The binder covers a surface of the target, a HEPN AbiU2-like domain-containing protein from Gammaproteobacteria, where helices and loops present aromatic and aliphatic side chains, exposed backbone groups and several charges. An 85-residue minibinder, it meets this surface mainly through its first and third helices.

Target sequence: MNFNSEKEAKSYALSATTKHASESDLLRRISECKRYQELFSDDLEQKNYWLKIEKECTEYLNSEKFKLGQYHSGIDELLLELIEIRALMYSFENVEVQSNPFQAYKLHSQWLSGNTYKIFAIYGKLLNSHKSDKSLKNVWCNVNNYLQIENFTTKEEVSQITEFIMGLKNNTSNVMKYRNKAIAHNEQQPNVQWSDVDRDLKGLCRAWSLITMWTSIGIMSPFDDNQVAFSGFEPVLTKQELASLKVARTEFLKQVRQWCTWNFVTGNLESERAPFAEISLRIKA

Starting binder sequence: MSEEEAEELAFKVNRAVRTFINMFSYLAEEAGEKGKYETAAELARQADILSEALKNGTTEEKAEAVKEVYARYEEIDELLIKYGR

Here is the predicted structure of the unmutated complex.
Amino acid sequence: MNFNSEKEAKSYALSATTKHASESDLLRRISECKRYQELFSDDLEQKNYWLKIEKECTEYLNSEKFKLGQYHSGIDELLLELIEIRALMYSFENVEVQSNPFQAYKLHSQWLSGNTYKIFAIYGKLLNSHKSDKSLKNVWCNVNNYLQIENFTTKEEVSQITEFIMGLKNNTSNVMKYRNKAIAHNEQQPNVQWSDVDRDLKGLCRAWSLITMWTSIGIMSPFDDNQVAFSGFEPVLTKQELASLKVARTEFLKQVRQWCTWNFVTGNLESERAPFAEISLRIKA
Amino acid sequence: MSEEEAEELAFKVNRAVRTFINMFSYLAEEAGEKGKYETAAELARQADILSEALKNGTTEEKAEAVKEVYARYEEIDELLIKYGR
Repeated sequence: MNFNSEKEAKSYALSATTKHASESDLLRRISECKRYQELFSDDLEQKNYWLKIEKECTEYLNSEKFKLGQYHSGIDELLLELIEIRALMYSFENVEVQSNPFQAYKLHSQWLSGNTYKIFAIYGKLLNSHKSDKSLKNVWCNVNNYLQIENFTTKEEVSQITEFIMGLKNNTSNVMKYRNKAIAHNEQQPNVQWSDVDRDLKGLCRAWSLITMWTSIGIMSPFDDNQVAFSGFEPVLTKQELASLKVARTEFLKQVRQWCTWNFVTGNLESERAPFAEISLRIKA
Repeated sequence: MSEEEAEELAFKVNRAVRTFINMFSYLAEEAGEKGKYETAAELARQADILSEALKNGTTEEKAEAVKEVYARYEEIDELLIKYGR
């Protein structure tokens, strides 16, 4: 797809993102916020809360993202959901809890199976080649020429990123082989590790981060709200165990932010090397 | 360093500077929408410094600007937590 301006490329990328509410839903919520401000006119905290929500809804209603977003769950929300699933799993994998209901009982097996199916459902949405869908695969294929013309990517980098995305699509990763053999066809299970999942997630996050940064539509950074993390486990886990799980979750989310921010200089989705070190070495030589 | 290696370095340095301009500009906008005006002004100033380096800097000057951004890794990670998506 050929774009004639930065504005066209930005609008196309925004069109692949989530639209969180309809215009009628936002207008109704704005009206409700105004009514609650009247009802709570004598309660400054309540009034200010509803004023804040009204402002947030009004700003979103007038934003380019609202005007151009087309999906109930766009690429942005699909990736955030993958990240959260994996962050929770990482937390329980890396924190010892005495009464871990997921390790000691059949619930563990069911939880892992459910997470696995969910991850693969999201992968299917991100890698879908149906022309009418703005999947991550299709968005990349449509924007990569613009990014090359604008000198964000080289031809070689476009080839490498495309190969990664198409490799996932074409079942060349261990994760996708597992999905197709074990889940879709009930065949013998291949050897798959959570490190395989994390490698593929890293590449997906990096690919979307490159698109969002280079089309100027945003920064991929998972929300770190520890207030709701692990809600509901208070009767089973100690305060200390809950705090440790929240720290581990935050550690994983920090890793995702590093994936998204620090590797665009290399042009290599799999590079572990800090881009600053590469630049410094070349300047000194 | 070969002419090809120098061209590749210049390309990657320009890309890094342009990407960080977009990053700081986005974060400044988000901070301003949340009423953090001093933070927004500082982030906008960082984007302006990088824009000047992109427009008028040598490859070496741009690389040094990129190095200074990476030196602030932990500070930037905190900003991404507060103002990123």

All structures and binding changes here are computed predictions, not measurements. Each trial alters the template, the best design so far, and is compared with it.

## Trial 1: T19W and F20D

The T19W/F20D variant's predicted grip on the target is far looser than before. In the template's first helix, T19 lies against target M213, W214 and F264 and hydrogen-bonds to W214, while binder F20 meets target W262 and F264. The variant cannot be placed reliably. Tryptophan's bulk, aspartate's charge among aromatic rings, or both could be responsible.

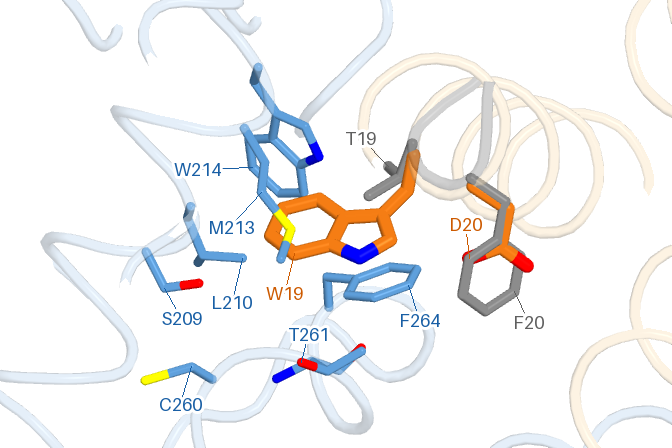
T19W and F20D on the template's pose near target M213, W214 and F264, with old side chains gray, new ones orange and target residues blue. Dashes in these pictures mark polar contacts in a single prediction; the discussion ignores those that don't recur across predictions.

## Trial 2: R18Y

With R18Y, the binder is predicted to hold the target much less firmly. R18, in helix 1, rests on target F152 and hydrogen-bonds to the backbone of E150. No dependable arrangement emerges with tyrosine, which probably cannot reproduce arginine's flexible reach to that backbone.

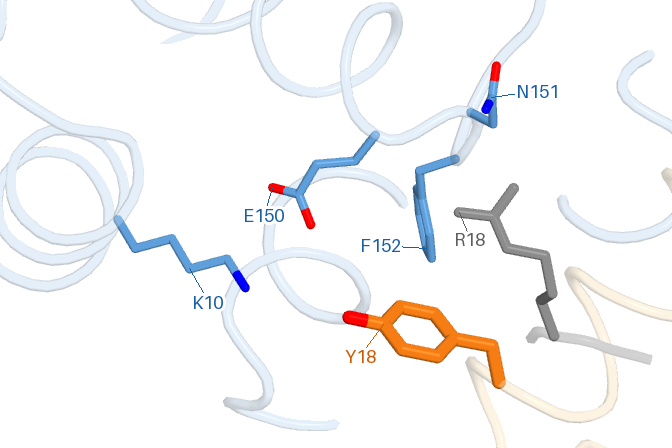
R18Y beside target E150, N151 and F152.

## Trial 3: R15V

When R15V is modeled, the complex is greatly destabilized. From helix 1, R15 forms a salt bridge with target E157, hydrogen-bonds to the backbone of F152 and V265, and lies against F152 and W214. Short, nonpolar valine can supply none of those polar bonds, which likely explains why the binder's placement becomes uncertain.

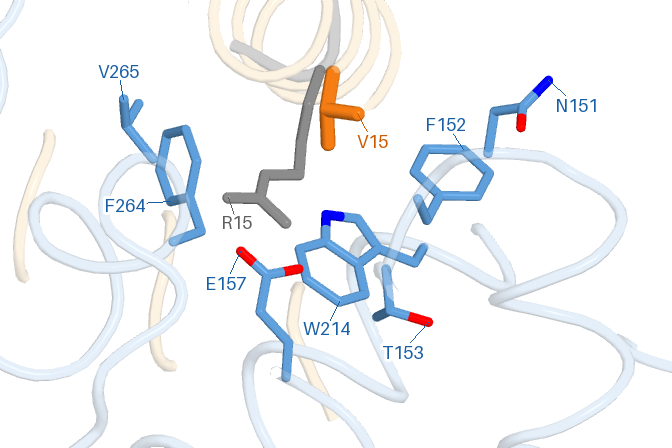
R15V on the template's pose, near target F152, E157, W214 and V265.

## Trial 4: F20S and G84E

For F20S with G84E, predicted affinity is far lower than the template's. Serine replaces the ring that meets target W262 and F264, while glutamate adds charge at a loop position that only grazes target S221. The variant has no reliable pose. Lost nonpolar packing is a plausible cause, but neither change is isolated.

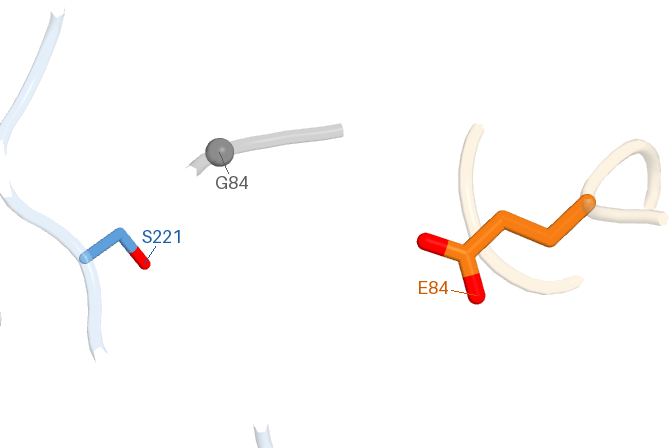
G84E on the template's pose, near target S221.

## Trial 5: F20L

The F20L variant's computed grip is looser than before. The binder adopts a different pose, in which L20 merely brushes target I279 instead of engaging W262 and F264. On this template, the smaller side chain seems insufficient to maintain the original seating.

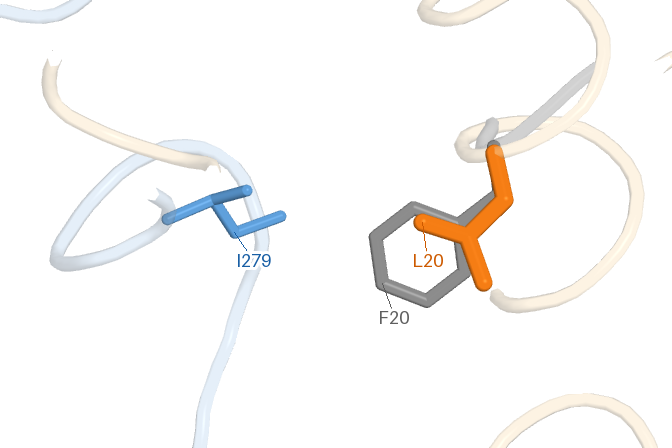
F20L near target I279, with the old binder laid onto the new pose.

## Trial 6: Y26H

With Y26H, the modeled binder holds the target less firmly. Y26, in helix 1, covers target G218 and I219, whereas histidine meets I217 in a shifted pose. Binder K12 and R85 gain contacts, but R18 and T19 lose their hydrogen bonds and R15 leaves target W214. The larger ring may help align the whole helix.

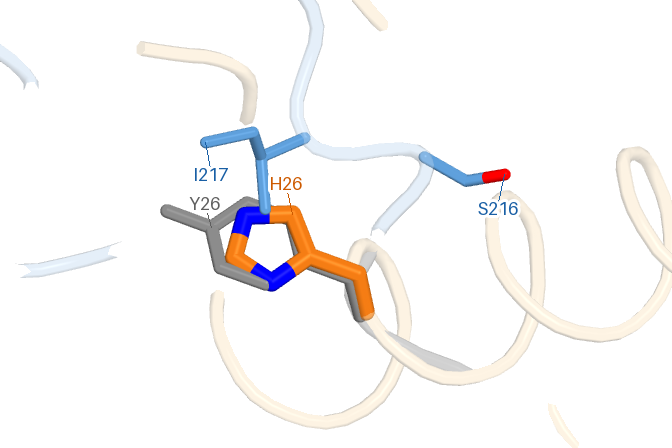
Y26H near target S216 and I217, with the old binder laid onto the new pose.

## Trial 7: A16F and I81R

Modeling A16F with I81R strongly destabilizes the complex. In the template, A16 of helix 1 touches target V265, and I81 of helix 3 touches target R257. The variant's position is unresolved. Phenylalanine may overcrowd the first site, and arginine may be repelled at the second.

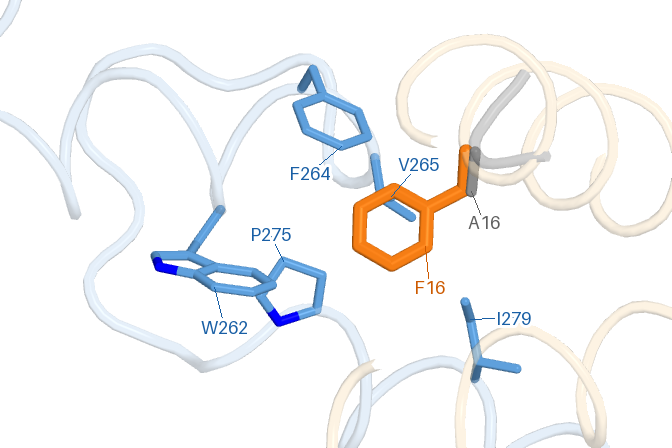
A16F on the template's pose, near target F264, V265 and I279.

## Trial 8: F11L

Predicted affinity is much lower with F11L. The ring of F11, in helix 1, spans target loop residues N151, T153 and T154, and leucine yields no trustworthy pose. Nonpolar character alone appears insufficient where a broad, flat face can lie along the loop.

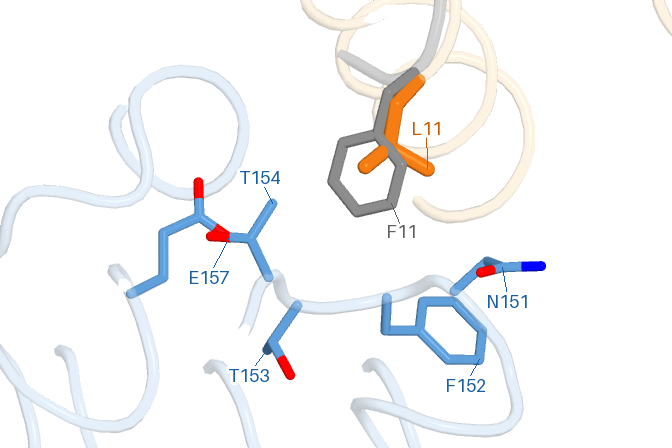
F11L on the template's pose, near target N151, T153 and T154.

## Trial 9: Y70R

The Y70R variant's expected grip is far looser. Y70 projects from helix 3 against target W262 and F276. Arginine leaves the binder without a convincing placement, perhaps because a flexible, charged chain is a poor substitute for a ring in this aromatic cluster.

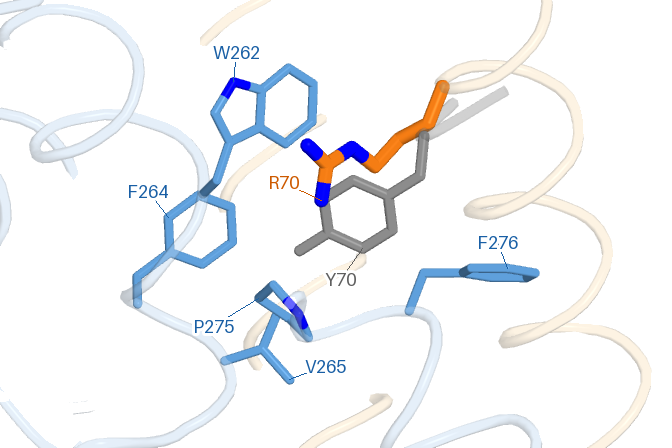
Y70R on the template's pose, near target W262 and F276.

## Trial 10: F11S

With F11S, the binder is predicted to hold on much less firmly. Serine might seem suited to the polar target residues N151, T153 and T154, yet it too gives no reliable pose. Both replacements suggest that this loop favors the shape and area of binder F11.

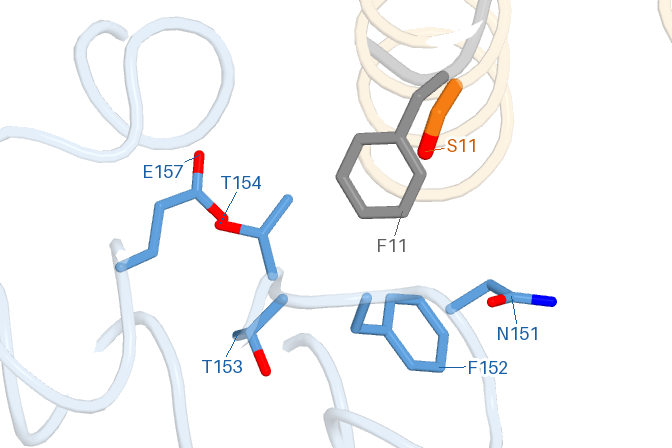
F11S on the template's pose, near target N151, T153 and T154.

## Trial 11: L80I

When L80I is modeled, the complex is stabilized. This helix 3 position keeps its contact with target I219 and its backbone hydrogen bond to S221, but loses contact with T261. Elsewhere, binder Y26 gains target I217, while binder N22 loses its hydrogen bond to target S216. These exchanges do not clearly explain the gain. L80I enters the template.

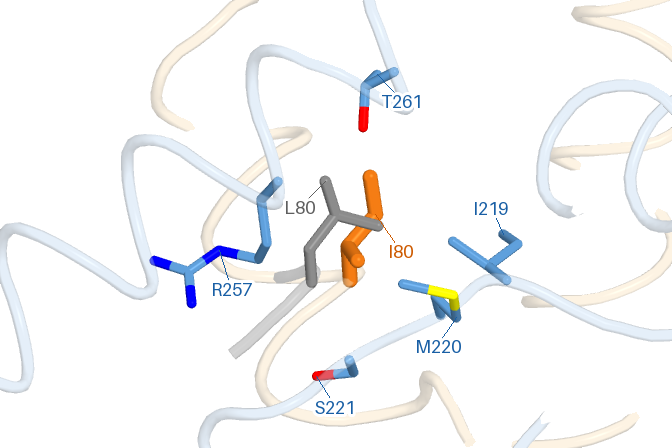
L80I among target I219, S221 and T261.

## Trial 12: K67L

Predicted affinity with K67L is similar to the template's. K67, in helix 3, has no consistent partner, whereas leucine reaches target S280. Binder V66 also meets target F276, and binder E5 makes a backbone hydrogen bond to target R282. The added contacts bring no clear benefit, so the template stays unchanged.

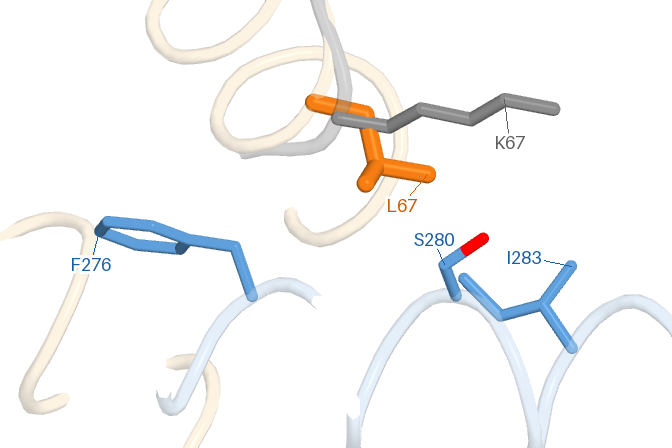
K67L near target F276, S280 and I283.

## Trial 13: M23W and E60A

The M23W/E60A variant's computed grip is much looser. M23, in helix 1, fits against target M213 and I219, but tryptophan only skims S216 and G218. Alanine removes binder E60's faint contact with target I283. The pose shifts, pulling binder N22 from target M213 and S216, and binder R15 from target W214. Crowding by tryptophan is plausible, though neither change is tested alone.

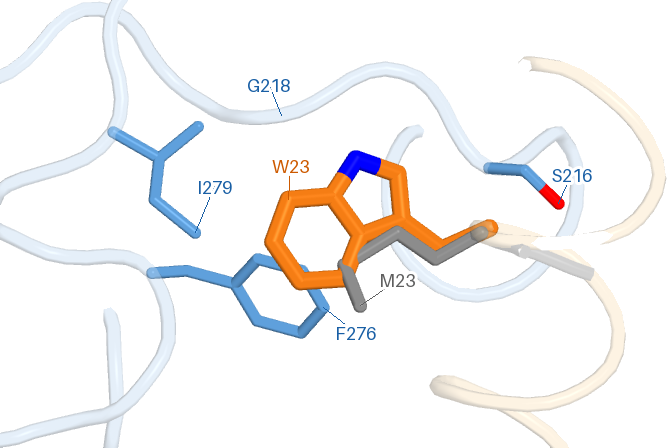
M23W near target S216 and G218, with the old binder laid onto the new pose.

## Trial 14: F20L and K67L

With F20L and K67L, the modeled binder holds the target more firmly. L20 retains the contact with target F264 but gives up W262, and binder L67 reaches both target F276 and S280. Binder V66 also meets F276, and binder R15 adds a hydrogen bond to the backbone of target F264.

F20L alone is unfavorable on the starting design, and K67L alone is neutral on this template. The effect of L20 therefore seems to depend on context, perhaps on helix 3 steadying the pose. Both changes enter the template.

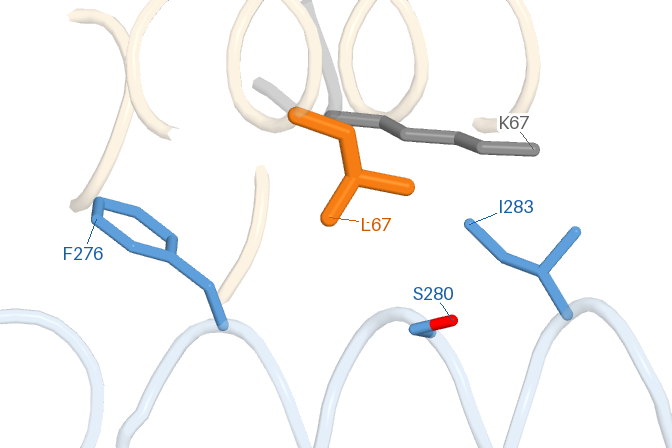
K67L beside target F276, S280 and I283.

## Trial 15: E8K and Y26H

When E8K and Y26H are modeled, the complex is greatly destabilized. In helix 1, E8 forms a salt bridge with target R282, and binder Y26 covers target I217, G218 and I219. Neither replacement keeps a persistent contact, and binder R15 loses target W214 and its bonds to the F264 and V265 backbone. Charge reversal may compound the cost seen earlier for histidine.

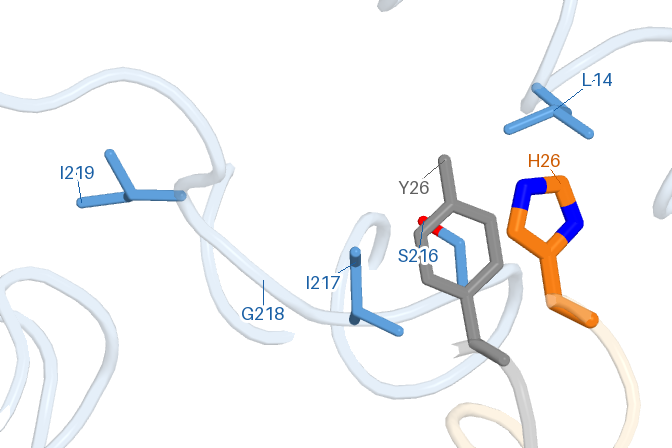
Y26H near target I217, G218 and I219.

## Trial 16: L20M and N22Y

For L20M with N22Y, predicted affinity is far lower. Binder L20 rests on target F264, while N22 in the same helix hydrogen-bonds to the backbone of target M213 and touches S216. The variant cannot be positioned with confidence. Tyrosine may be too large for asparagine's polar niche, although methionine could also contribute.

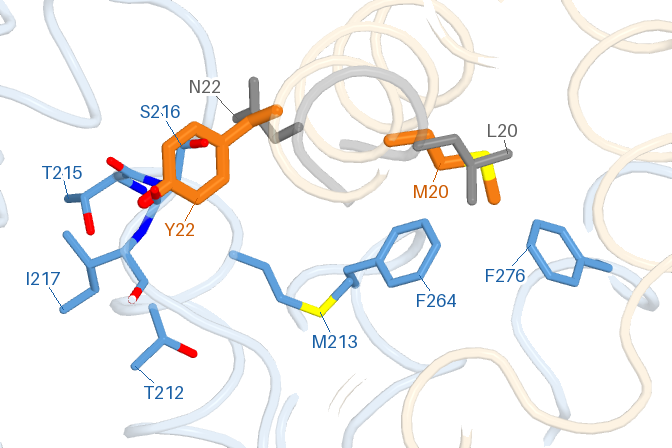
N22Y and L20M on the template's pose, near target M213, S216 and F264.

## What the target favors

The best design carries F20L, K67L and L80I. Its interface is confidently modeled, and its predicted binding is far better than the starting design's.

Final binder sequence: MSEEEAEELAFKVNRAVRTLINMFSYLAEEAGEKGKYETAAELARQADILSEALKNGTTEEKAEAVLEVYARYEEIDELIIKYGR

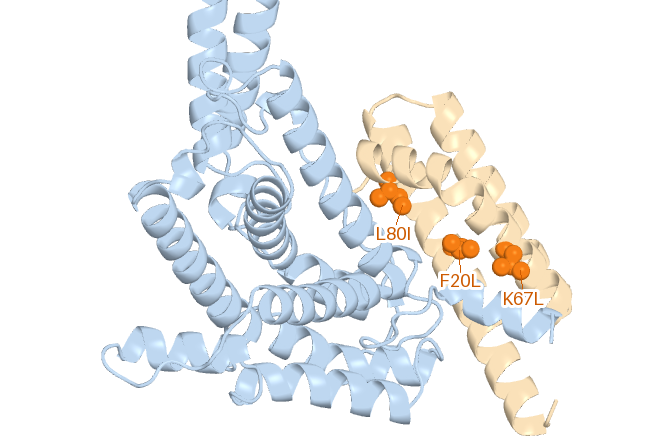
The final complex, with the target pale blue, the binder pale orange and the side chains changed by F20L, K67L and L80I as orange spheres.

In binder helix 1, the predictions favor a flat aromatic ring at 11 and arginines at 15 and 18, which reach the target backbone around F152. Tyrosine at 26 suits the target loop from I217 to I219. Less certainly, since the evidence comes from paired changes, they favor keeping the binder's acidic E8, small A16 and T19, polar N22 and flexible M23.

In helix 3, they favor tyrosine at 70 against target W262 and F276, and isoleucine at 80 against target I219. Binder position 20 does best with a nonpolar side chain, with leucine favored when L67 and I80 accompany it.

The predictions discourage added bulk at close-fitting sites, new charges against the target's aromatic patch, and changes that disturb the contacts of binder R15.